# Mutating a nanobody against 4-carboxymuconolactone decarboxylase

The target, 4-carboxymuconolactone decarboxylase from Bacteroidota: MKETFGEQIDEMRKNAPDDQKHIQDYLASNCFGDYYTRNGLDMKTRELLTYSMLISMGGTDSQVRGHIQGNLNVGNNRETLIGITTQLLPYIGYPRTLNALACLNEVLPEK

The starting nanobody, numbered sequentially along the chain: DVQLQASGGGSVQAGGSLRLSCVASQNLSGMFNLGWYRQVPGSQRERVALINQDEAYYAGSVEGRFTISRDNAKNSIYLQMNNLKPEDSAVYYCRAVDYNGYWGQGTQVTVSS

Computed backbone of the complex, before any changes:
């Protein structure tokens, strides 16, 4: 987990107000510690899955941008993320799809 | 919130060079990417150059002529613009992206024939 988001996790906690730091601690231990270290899915697959879930939820742009970068860090590429976003279009609709593409273009633009 | 201050614009004749600078109010080392965009009146902003931790990316119209760079110690982003053409005239904006997106104020570049 730290190899994917290590410094970013530390910065998020450092910058959080004191009365919100427990949320960052839960994030570090639950999401990044427990889920990302389980066997059965490799890190590349986990990041693709997380991206897919976040773009489907709505209201998640900060997390979407973070996980687009996370996908890059584990070796996934723009072509794969476009493919996943396209596959989800019939299920999540145009607004969420176009929003996901906007976030993707901000973090990992076309060459 | 990250404040970005762009500077270095001006007027130059075609074939000339300019170097744009952008200074951030805080450390840029945690940014996913940093970039330069430009806008002519009546058009949308277009990406000119972008740099992440691994690579620089350029619009086809500027590739080979422009170079983006960063200096994390100075919280700064640069755009070296060489062999300038009249079609490069625009307001240039710097941008930084992490979980959010931040824009600098623009700096005008004018290239005369």
């Amino acid at each position: 987990m730290k190899e994917t988001f290590g410094e970013q996790i530390d910065e998020m906690r450092k910058n959080a107000p004191d009365d919100q730091k427990h949320i960052q601690d839960y994030l570090a231990s639950n999401c990044f510690g427990d889920y990302y270290t389980r066997n059965g899915l490799d890190m590349k697959t986990r990041e693709l899955l997380t991206y897919s879930m976040l773009i489907s939820m709505g209201g998640t742009d900060s997390q979407v941008r973070g996980h687009i970068q996370g996908n890059l860090n584990v070796g996934n590429n723009r072509e794969t993320l476009i493919g996943i976003t396209t596959q989800l279009l019939p299920y999540i609709g145009y607004p969420r799809t176009l929003n996901a593409l906007a976030c993707l273009n901000e973090v990992l633009p076309e060459k | 919130d990250v404040q970005l201050q762009a500077s270095g614009g001006g007027s130059v004749q075609a074939g000339g060079s300019l170097r744009l600078s952008c200074v951030a109010s805080q450390n840029l080392s945690g940014m996913f990417n940093l970039g330069w965009y430009r806008q002519v009146p009546g058009s949308q902003r277009e990406r000119v150059a972008l740099i992440n931790q691994d690579e620089a990316y350029y619009a086809g119209s500027v590739e080979g002529r422009f170079t983006i760079s960063r200096d994390n110690a100075k919280n700064s982003i640069y755009l070296q613009m060489n062999n300038l053409k009249p079609e490069d005239s625009a307001v240039y904006y710097c941008r930084a992206v992490d979980y959010n997106g931040y824009w600098g104020q623009g700096t005008q570049v004018t290239v005369s024939s």

Every structure and binding outcome here was computed, and none was measured experimentally.

## Asn33Phe + Glu55Tyr

This mutant was predicted to bind far worse than the starting design, and it had no reliable pose. In the binder's CDR1, Asn33 had hydrogen-bonded to the backbone of target Glu106 and Val107, while Glu55 in CDR2 had formed a salt bridge with target Lys111. Phenylalanine cannot make those hydrogen bonds and tyrosine lacks the charge, so either could have been responsible.

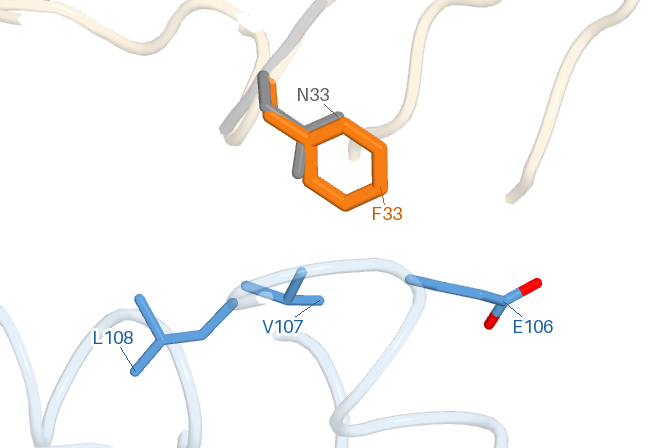
Asn33Phe overlaid on the earlier pose near target Glu106, Val107 and Leu108, with the old side chain gray, the new one orange and target residues blue. In every panel, a dashed line is a polar contact in that particular model; some don't hold up in repeat predictions, and the text doesn't count them.

## Asn33Asp + Asp98Pro

The pair underperformed badly in silico, leaving no trustworthy pose. Aspartate keeps asparagine's shape but cannot donate a hydrogen bond, and it may have been repelled by target Glu106. Asp98 had only grazed target Arg65, though proline could have distorted CDR3.

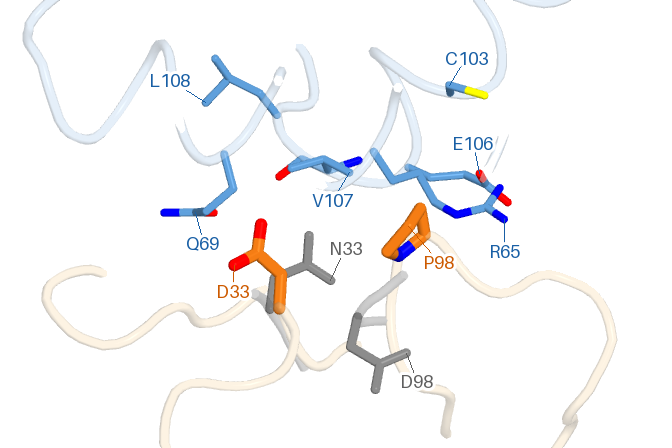
Asn33Asp and Asp98Pro overlaid on the earlier pose near target Arg65, Glu106 and Val107.

## Asn33Ala + Asn52Arg + Tyr99Trp

By the model, this mutant was far more likely to bind, and it became the working design. Ala33 gave up the backbone hydrogen bonds and simply rested against target Val107. In CDR2, Asn52 had scarcely reached target Leu72, whereas the longer Arg52 hydrogen-bonded to Gln69 and the Val107 backbone and lay against Leu108.

In CDR3, Tyr99 had packed against target Met12, Ser62 and Gly66. Trp99 spread its larger ring over Phe5, Gln63, Gly66 and His67, added a hydrogen bond to Gln8 and kept its backbone hydrogen bonds to Ser62 and Arg65. Binder Tyr57 also picked up target Leu108. The richer contacts plausibly outweighed a new close approach between the positive charges of binder Arg95 and target Arg65.

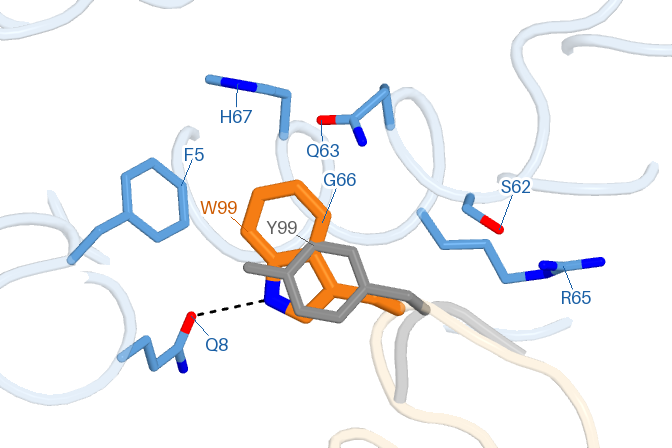
Tyr99Trp among target Phe5, Gln8, Gln63, Gly66 and His67.

## Gly30Ser + Gly101Thr

These mutations were predicted to be helpful and were carried forward. Position 30 in CDR1 made no lasting contact either way, and position 101 in CDR3 still only brushed target Arg65. Binder Arg95, however, moved away from Arg65 and packed against target Glu106, which binder Leu50 stopped touching. Replacing flexible glycines may have steadied the loops.

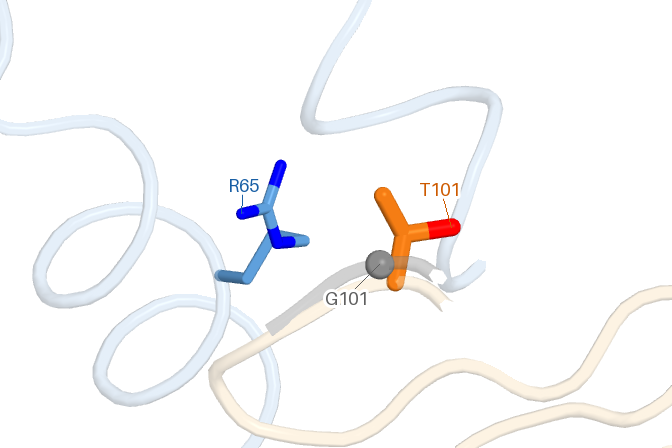
Gly101Thr beside target Arg65.

## Asp98Ser + Asn100Asp

This CDR3 mutant outperformed the working design in silico and replaced it. Ser98 remained marginal to target Arg65, and Asp100 kept the hydrogen bond that asparagine had made to target Ser62. The gains were next door, where binder Val97 settled against target Glu106 and binder Thr101 against Arg65. Moving the negative charge may have seated the loop better.

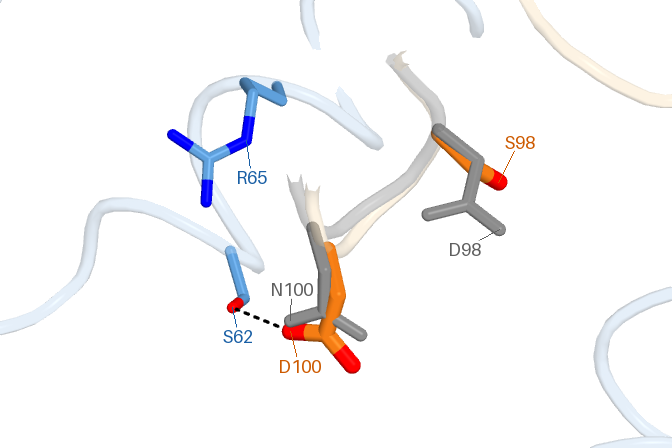
Asp98Ser and Asn100Asp near target Ser62 and Arg65.

## Leu50Lys + Arg52Asn + Val97Phe

The combination was predicted to weaken binding greatly, and no dependable pose emerged. It put a charge where Leu50 had lain against target Pro109, removed Arg52's reach to target Gln69, and added bulk where Val97 had met target Glu106. Their effects could not be separated.

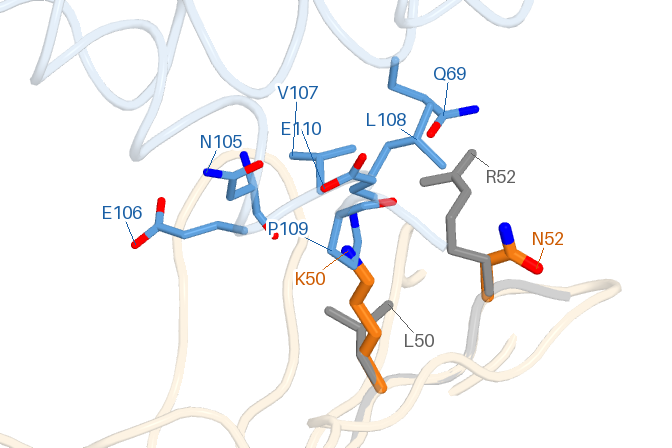
Leu50Lys and Arg52Asn overlaid on the earlier pose near target Gln69, Val107 and Pro109.

## Leu28Ile + Gln53Lys

These mutations were predicted to be harmless but brought no gain, so they were not kept. Neither position 28 in CDR1 nor position 53 in CDR2 steadily touched the target before or after, which probably explained the tolerance.

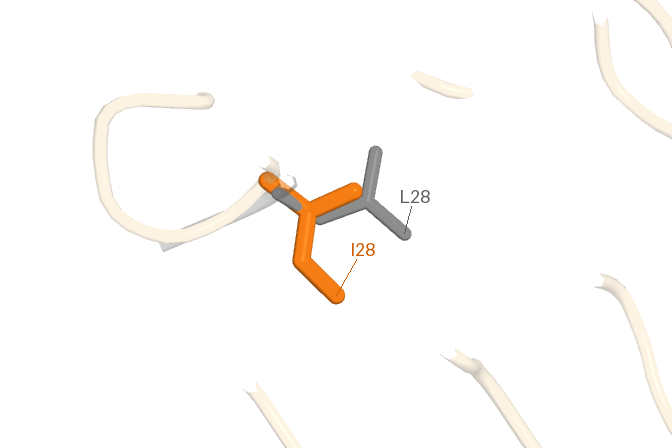
Leu28Ile, with no target residue close enough to draw.

## Leu28Ile + Leu34Met

The mutant was predicted to bind about as well as the working design, which stayed in place. Both were conservative hydrophobic swaps at CDR1 positions that made no lasting contact with the target.

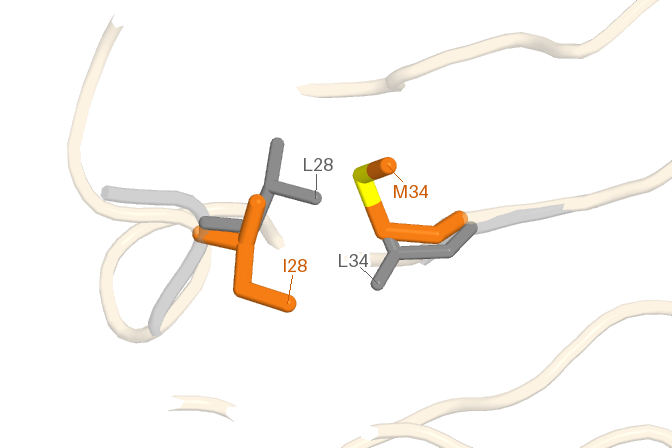
Leu28Ile and Leu34Met, with no target residue close enough to draw.

## Leu50Tyr + Val97Ile + Asp100Ser

By the model, this mutant was much less likely to bind. Tyr50 still met target Pro109, and Ile97 touched target Val107 as well as Glu106, but the shorter Ser100 lost the hydrogen bond to target Ser62. Elsewhere, binder framework residue Arg47 lost its hydrogen bond to the target Asn105 backbone, and binder Glu55 and Tyr57 stopped packing against target Lys111 and Leu108, respectively. The added bulk may have pushed the target's C-terminal tail away.

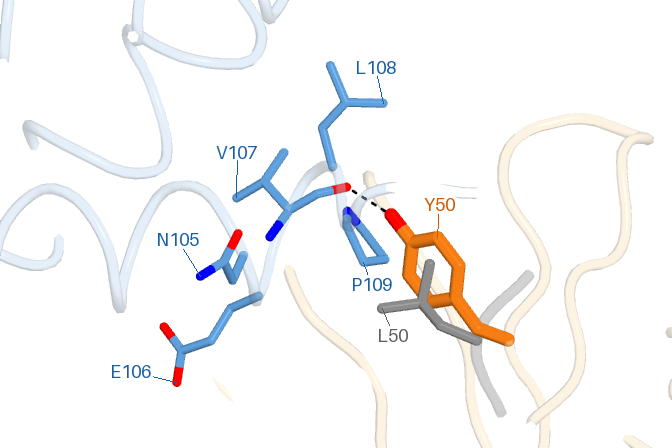
Leu50Tyr beside target residues Asn105 to Pro109.

## Tyr57Ile + Asp100Ser

This pair was predicted to be harmful. In CDR2, the Tyr57 ring had lain along the target's tail from Leu108 to Lys111, whereas isoleucine reached only Pro109 and Lys111. Ser100 again failed to hold the hydrogen bond to target Ser62. Either loss could have accounted for the decline.

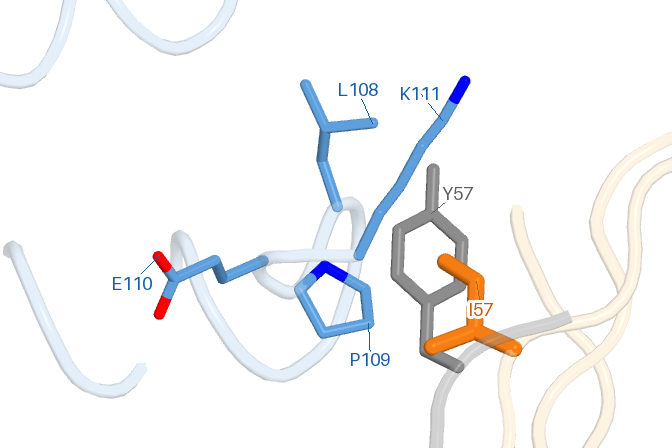
Tyr57Ile against target Leu108, Pro109, Glu110 and Lys111.

## Arg52Phe + Val97Thr + Thr101Gln

The mutant was predicted to bind far worse and could not be placed with confidence. Phenylalanine has no way to reproduce Arg52's hydrogen bonds to target Gln69 and Val107, making it a reasonable suspect. The other mutations also altered residues that had packed against the target, at Glu106 and Arg65.

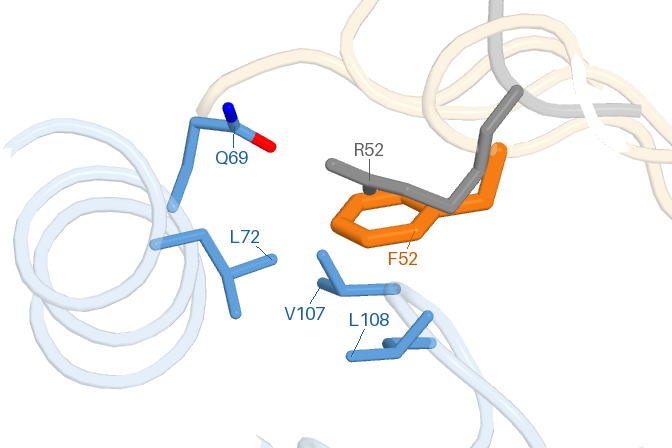
Arg52Phe overlaid on the earlier pose near target Gln69, Leu72, Val107 and Leu108.

## Phe32Tyr + Ala33Phe + Arg52Tyr

These mutations underperformed severely in silico, with no reliable pose. Phe32 in CDR1 had nestled among target Arg65, Gly66, Gln69 and Val107, where an extra hydroxyl may not have fitted. Ala33 had only skimmed target Glu106 and Val107, and Tyr52 removed arginine's hydrogen-bonding tip. Three neighboring rings may have overcrowded this patch.

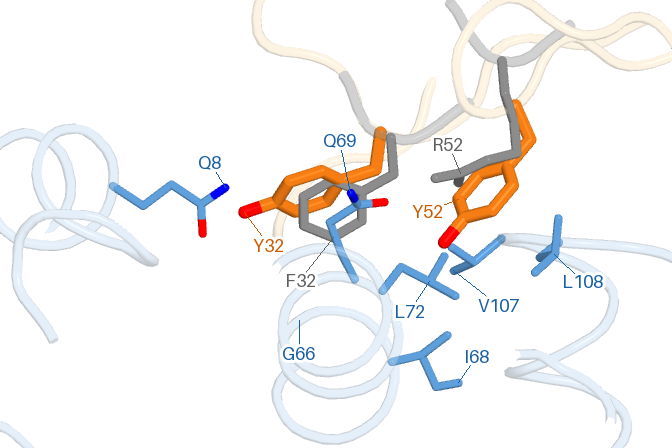
Phe32Tyr and Arg52Tyr overlaid on the earlier pose near target Gly66, Gln69 and Val107.

## Leu50Lys + Tyr57Asn

A large weakening of binding was predicted, and the pose was uncertain. Both CDR2 residues had rested against target Pro109, with Tyr57 covering the tail around it too. A charged side chain and a small polar one were probably poor partners for proline's nonpolar ring.

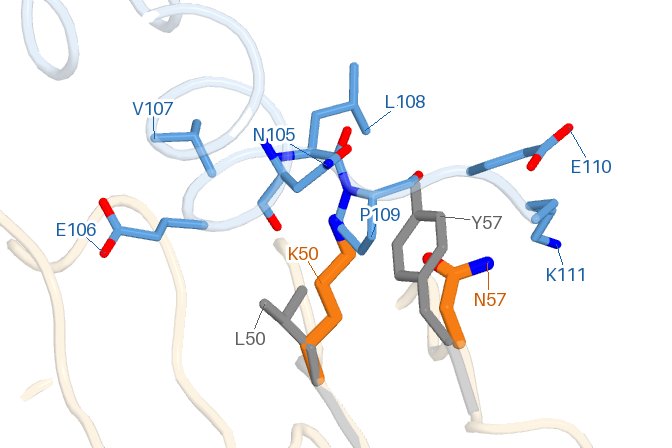
Leu50Lys and Tyr57Asn overlaid on the earlier pose near target residues Asn105 to Lys111.

## Ser98Lys + Trp99Leu + Thr101Glu

This CDR3 mutant was much less likely to bind, by the model. Lys98 formed a salt bridge with target Glu11 and Glu101 formed one with target Arg65, although Glu101 also sat near the like-charged target Glu106. Leu99 kept the backbone hydrogen bonds but packed only against target Met12 and Ser62, losing tryptophan's broad footprint and its bond to Gln8. Binder Tyr57 and Val97 also lost packing. The new charge pairs evidently did not compensate.

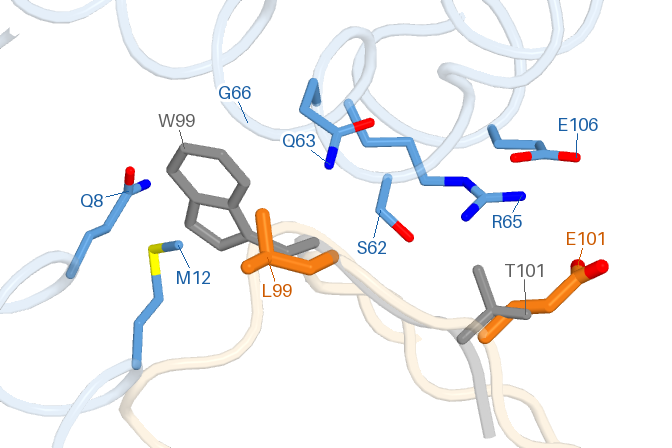
Trp99Leu and Thr101Glu near target Met12, Ser62, Arg65 and Glu106.

## Arg52Asn + Val97Ile + Trp99Tyr

The mutations were predicted to be very harmful. Asn52 bonded to the target Val107 backbone but no longer reached Gln69 or Leu108. Tyr99 returned to its original contacts, giving up target Phe5, Gln8, Gln63 and His67, while Ile97 still touched target Glu106. Binder Phe32 and Tyr57 lost target Val107 and Leu108, respectively. This supported the value of Arg52 and Trp99 without isolating either.

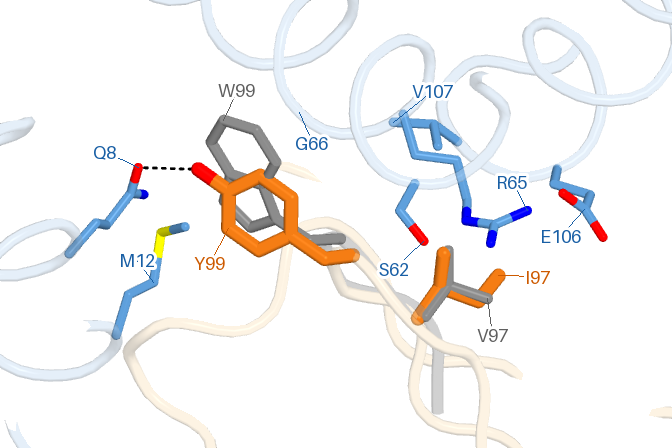
Trp99Tyr and Val97Ile near target Met12, Ser62, Gly66 and Glu106.

## Leu50Lys + Ser98Asn

This mutant fell far short of the working design in silico and had no convincing pose. Ser98 had hardly touched target Arg65, so suspicion fell on the lysine facing target Pro109. Every mutant carrying Lys50 had lacked a reliable pose, though each bore other changes.

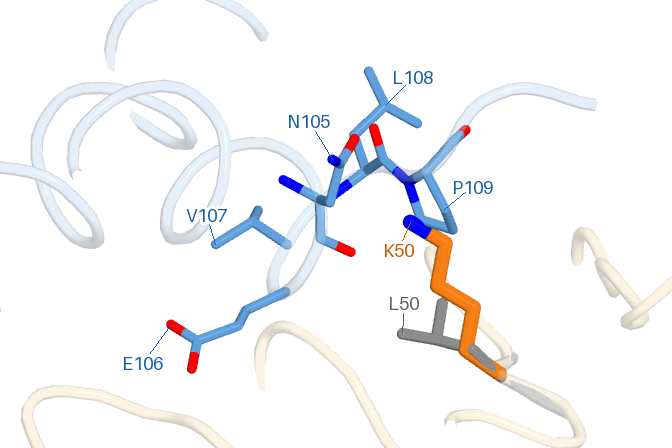
Leu50Lys overlaid on the earlier pose near target residues Asn105 to Pro109.

## Phe32Ala + Tyr57Asn + Ser98Ala

Far worse binding was predicted, with no dependable pose. The mutations stripped away the Phe32 ring between target Gly66 and Val107 and the Tyr57 ring along the target's tail. Losing so much packing surface probably mattered more than the small change at position 98.

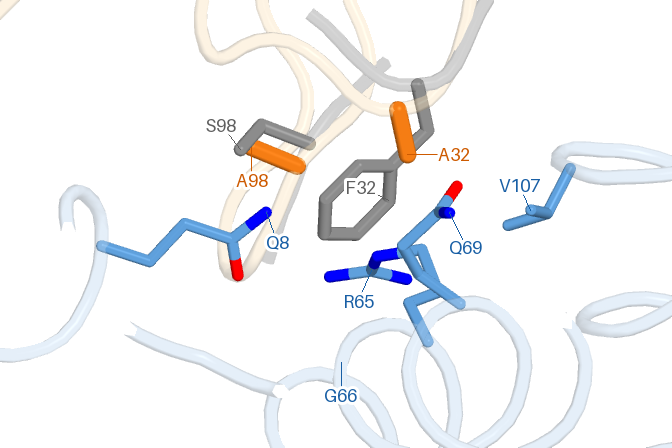
Phe32Ala and Ser98Ala near target Arg65, Gly66, Gln69 and Val107.

## Val97Met + Ser98Thr

The pair was predicted to weaken binding sharply. Met97 still packed against target Glu106, and Thr98 still only grazed target Arg65, so the local contacts explained little. Binder Phe32, Tyr57 and Arg95, however, lost their packing against target Val107, Leu108 and Glu106, respectively. Larger CDR3 side chains may have shifted the whole fit.

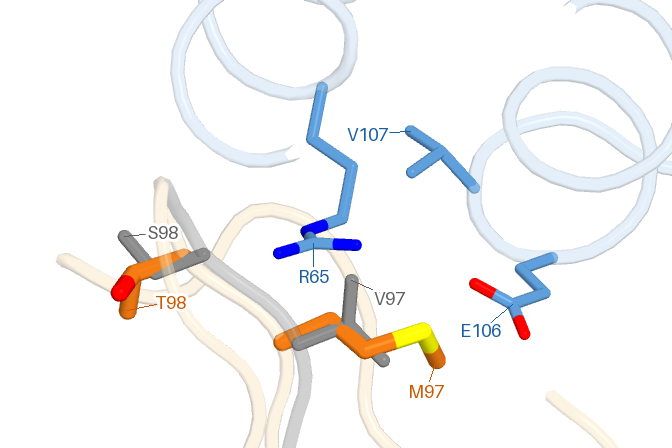
Val97Met and Ser98Thr near target Arg65, Glu106 and Val107.

## The final design and what the target favored

The best design carried Gly30Ser + Asn33Ala + Asn52Arg + Asp98Ser + Tyr99Trp + Asn100Asp + Gly101Thr. It was predicted to bind far better than the start, with a confidently modelled interface.

Its sequence: DVQLQASGGGSVQAGGSLRLSCVASQNLSSMFALGWYRQVPGSQRERVALIRQDEAYYAGSVEGRFTISRDNAKNSIYLQMNNLKPEDSAVYYCRAVSWDTYWGQGTQVTVSS

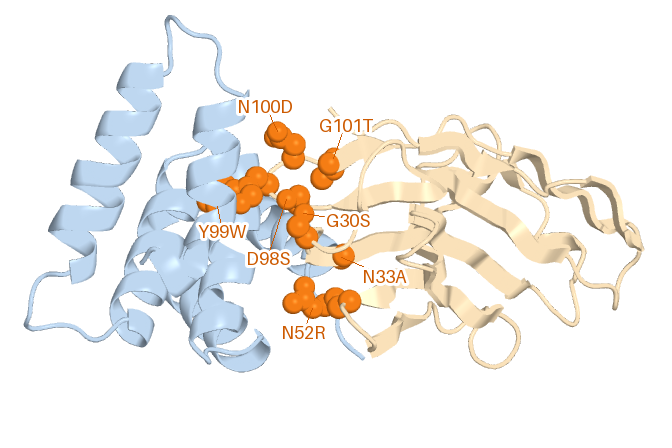
The whole final complex, with the target pale blue, the binder pale orange and the side chains that differ from the start as orange spheres.

The predictions favored a binder that gripped both the target's helices and its C-terminal tail, although mutations always came in groups and each position's role remained an inference. The helices suited large aromatics: binder Trp99 against target Phe5, Gln8 and Gln63 through His67, and binder Phe32 between Gly66 and Val107. A long hydrogen-bond donor, Arg52, linked target Gln69 to the Val107 backbone, while binder Asp100 bonded to Ser62 and Thr101 rested on Arg65.

Toward the tail, the predictions favored compact, nonpolar Leu50 on target Pro109 and the Tyr57 ring along Leu108 to Lys111. Binder Arg95 and Glu55 supplied opposite charges for target Glu106 and Lys111, and Arg47 held the Asn105 backbone. Positions 33, 97 and 98 did best as small alanine, valine and serine, while binder positions 28, 34 and 53 tolerated the changes tried.

The model argued against lysine at position 50, bulk at 33 or 97, replacing Arg52, shortening Asp100, and trading away the rings at 32, 57 or 99, even when new salt bridges came with the trade.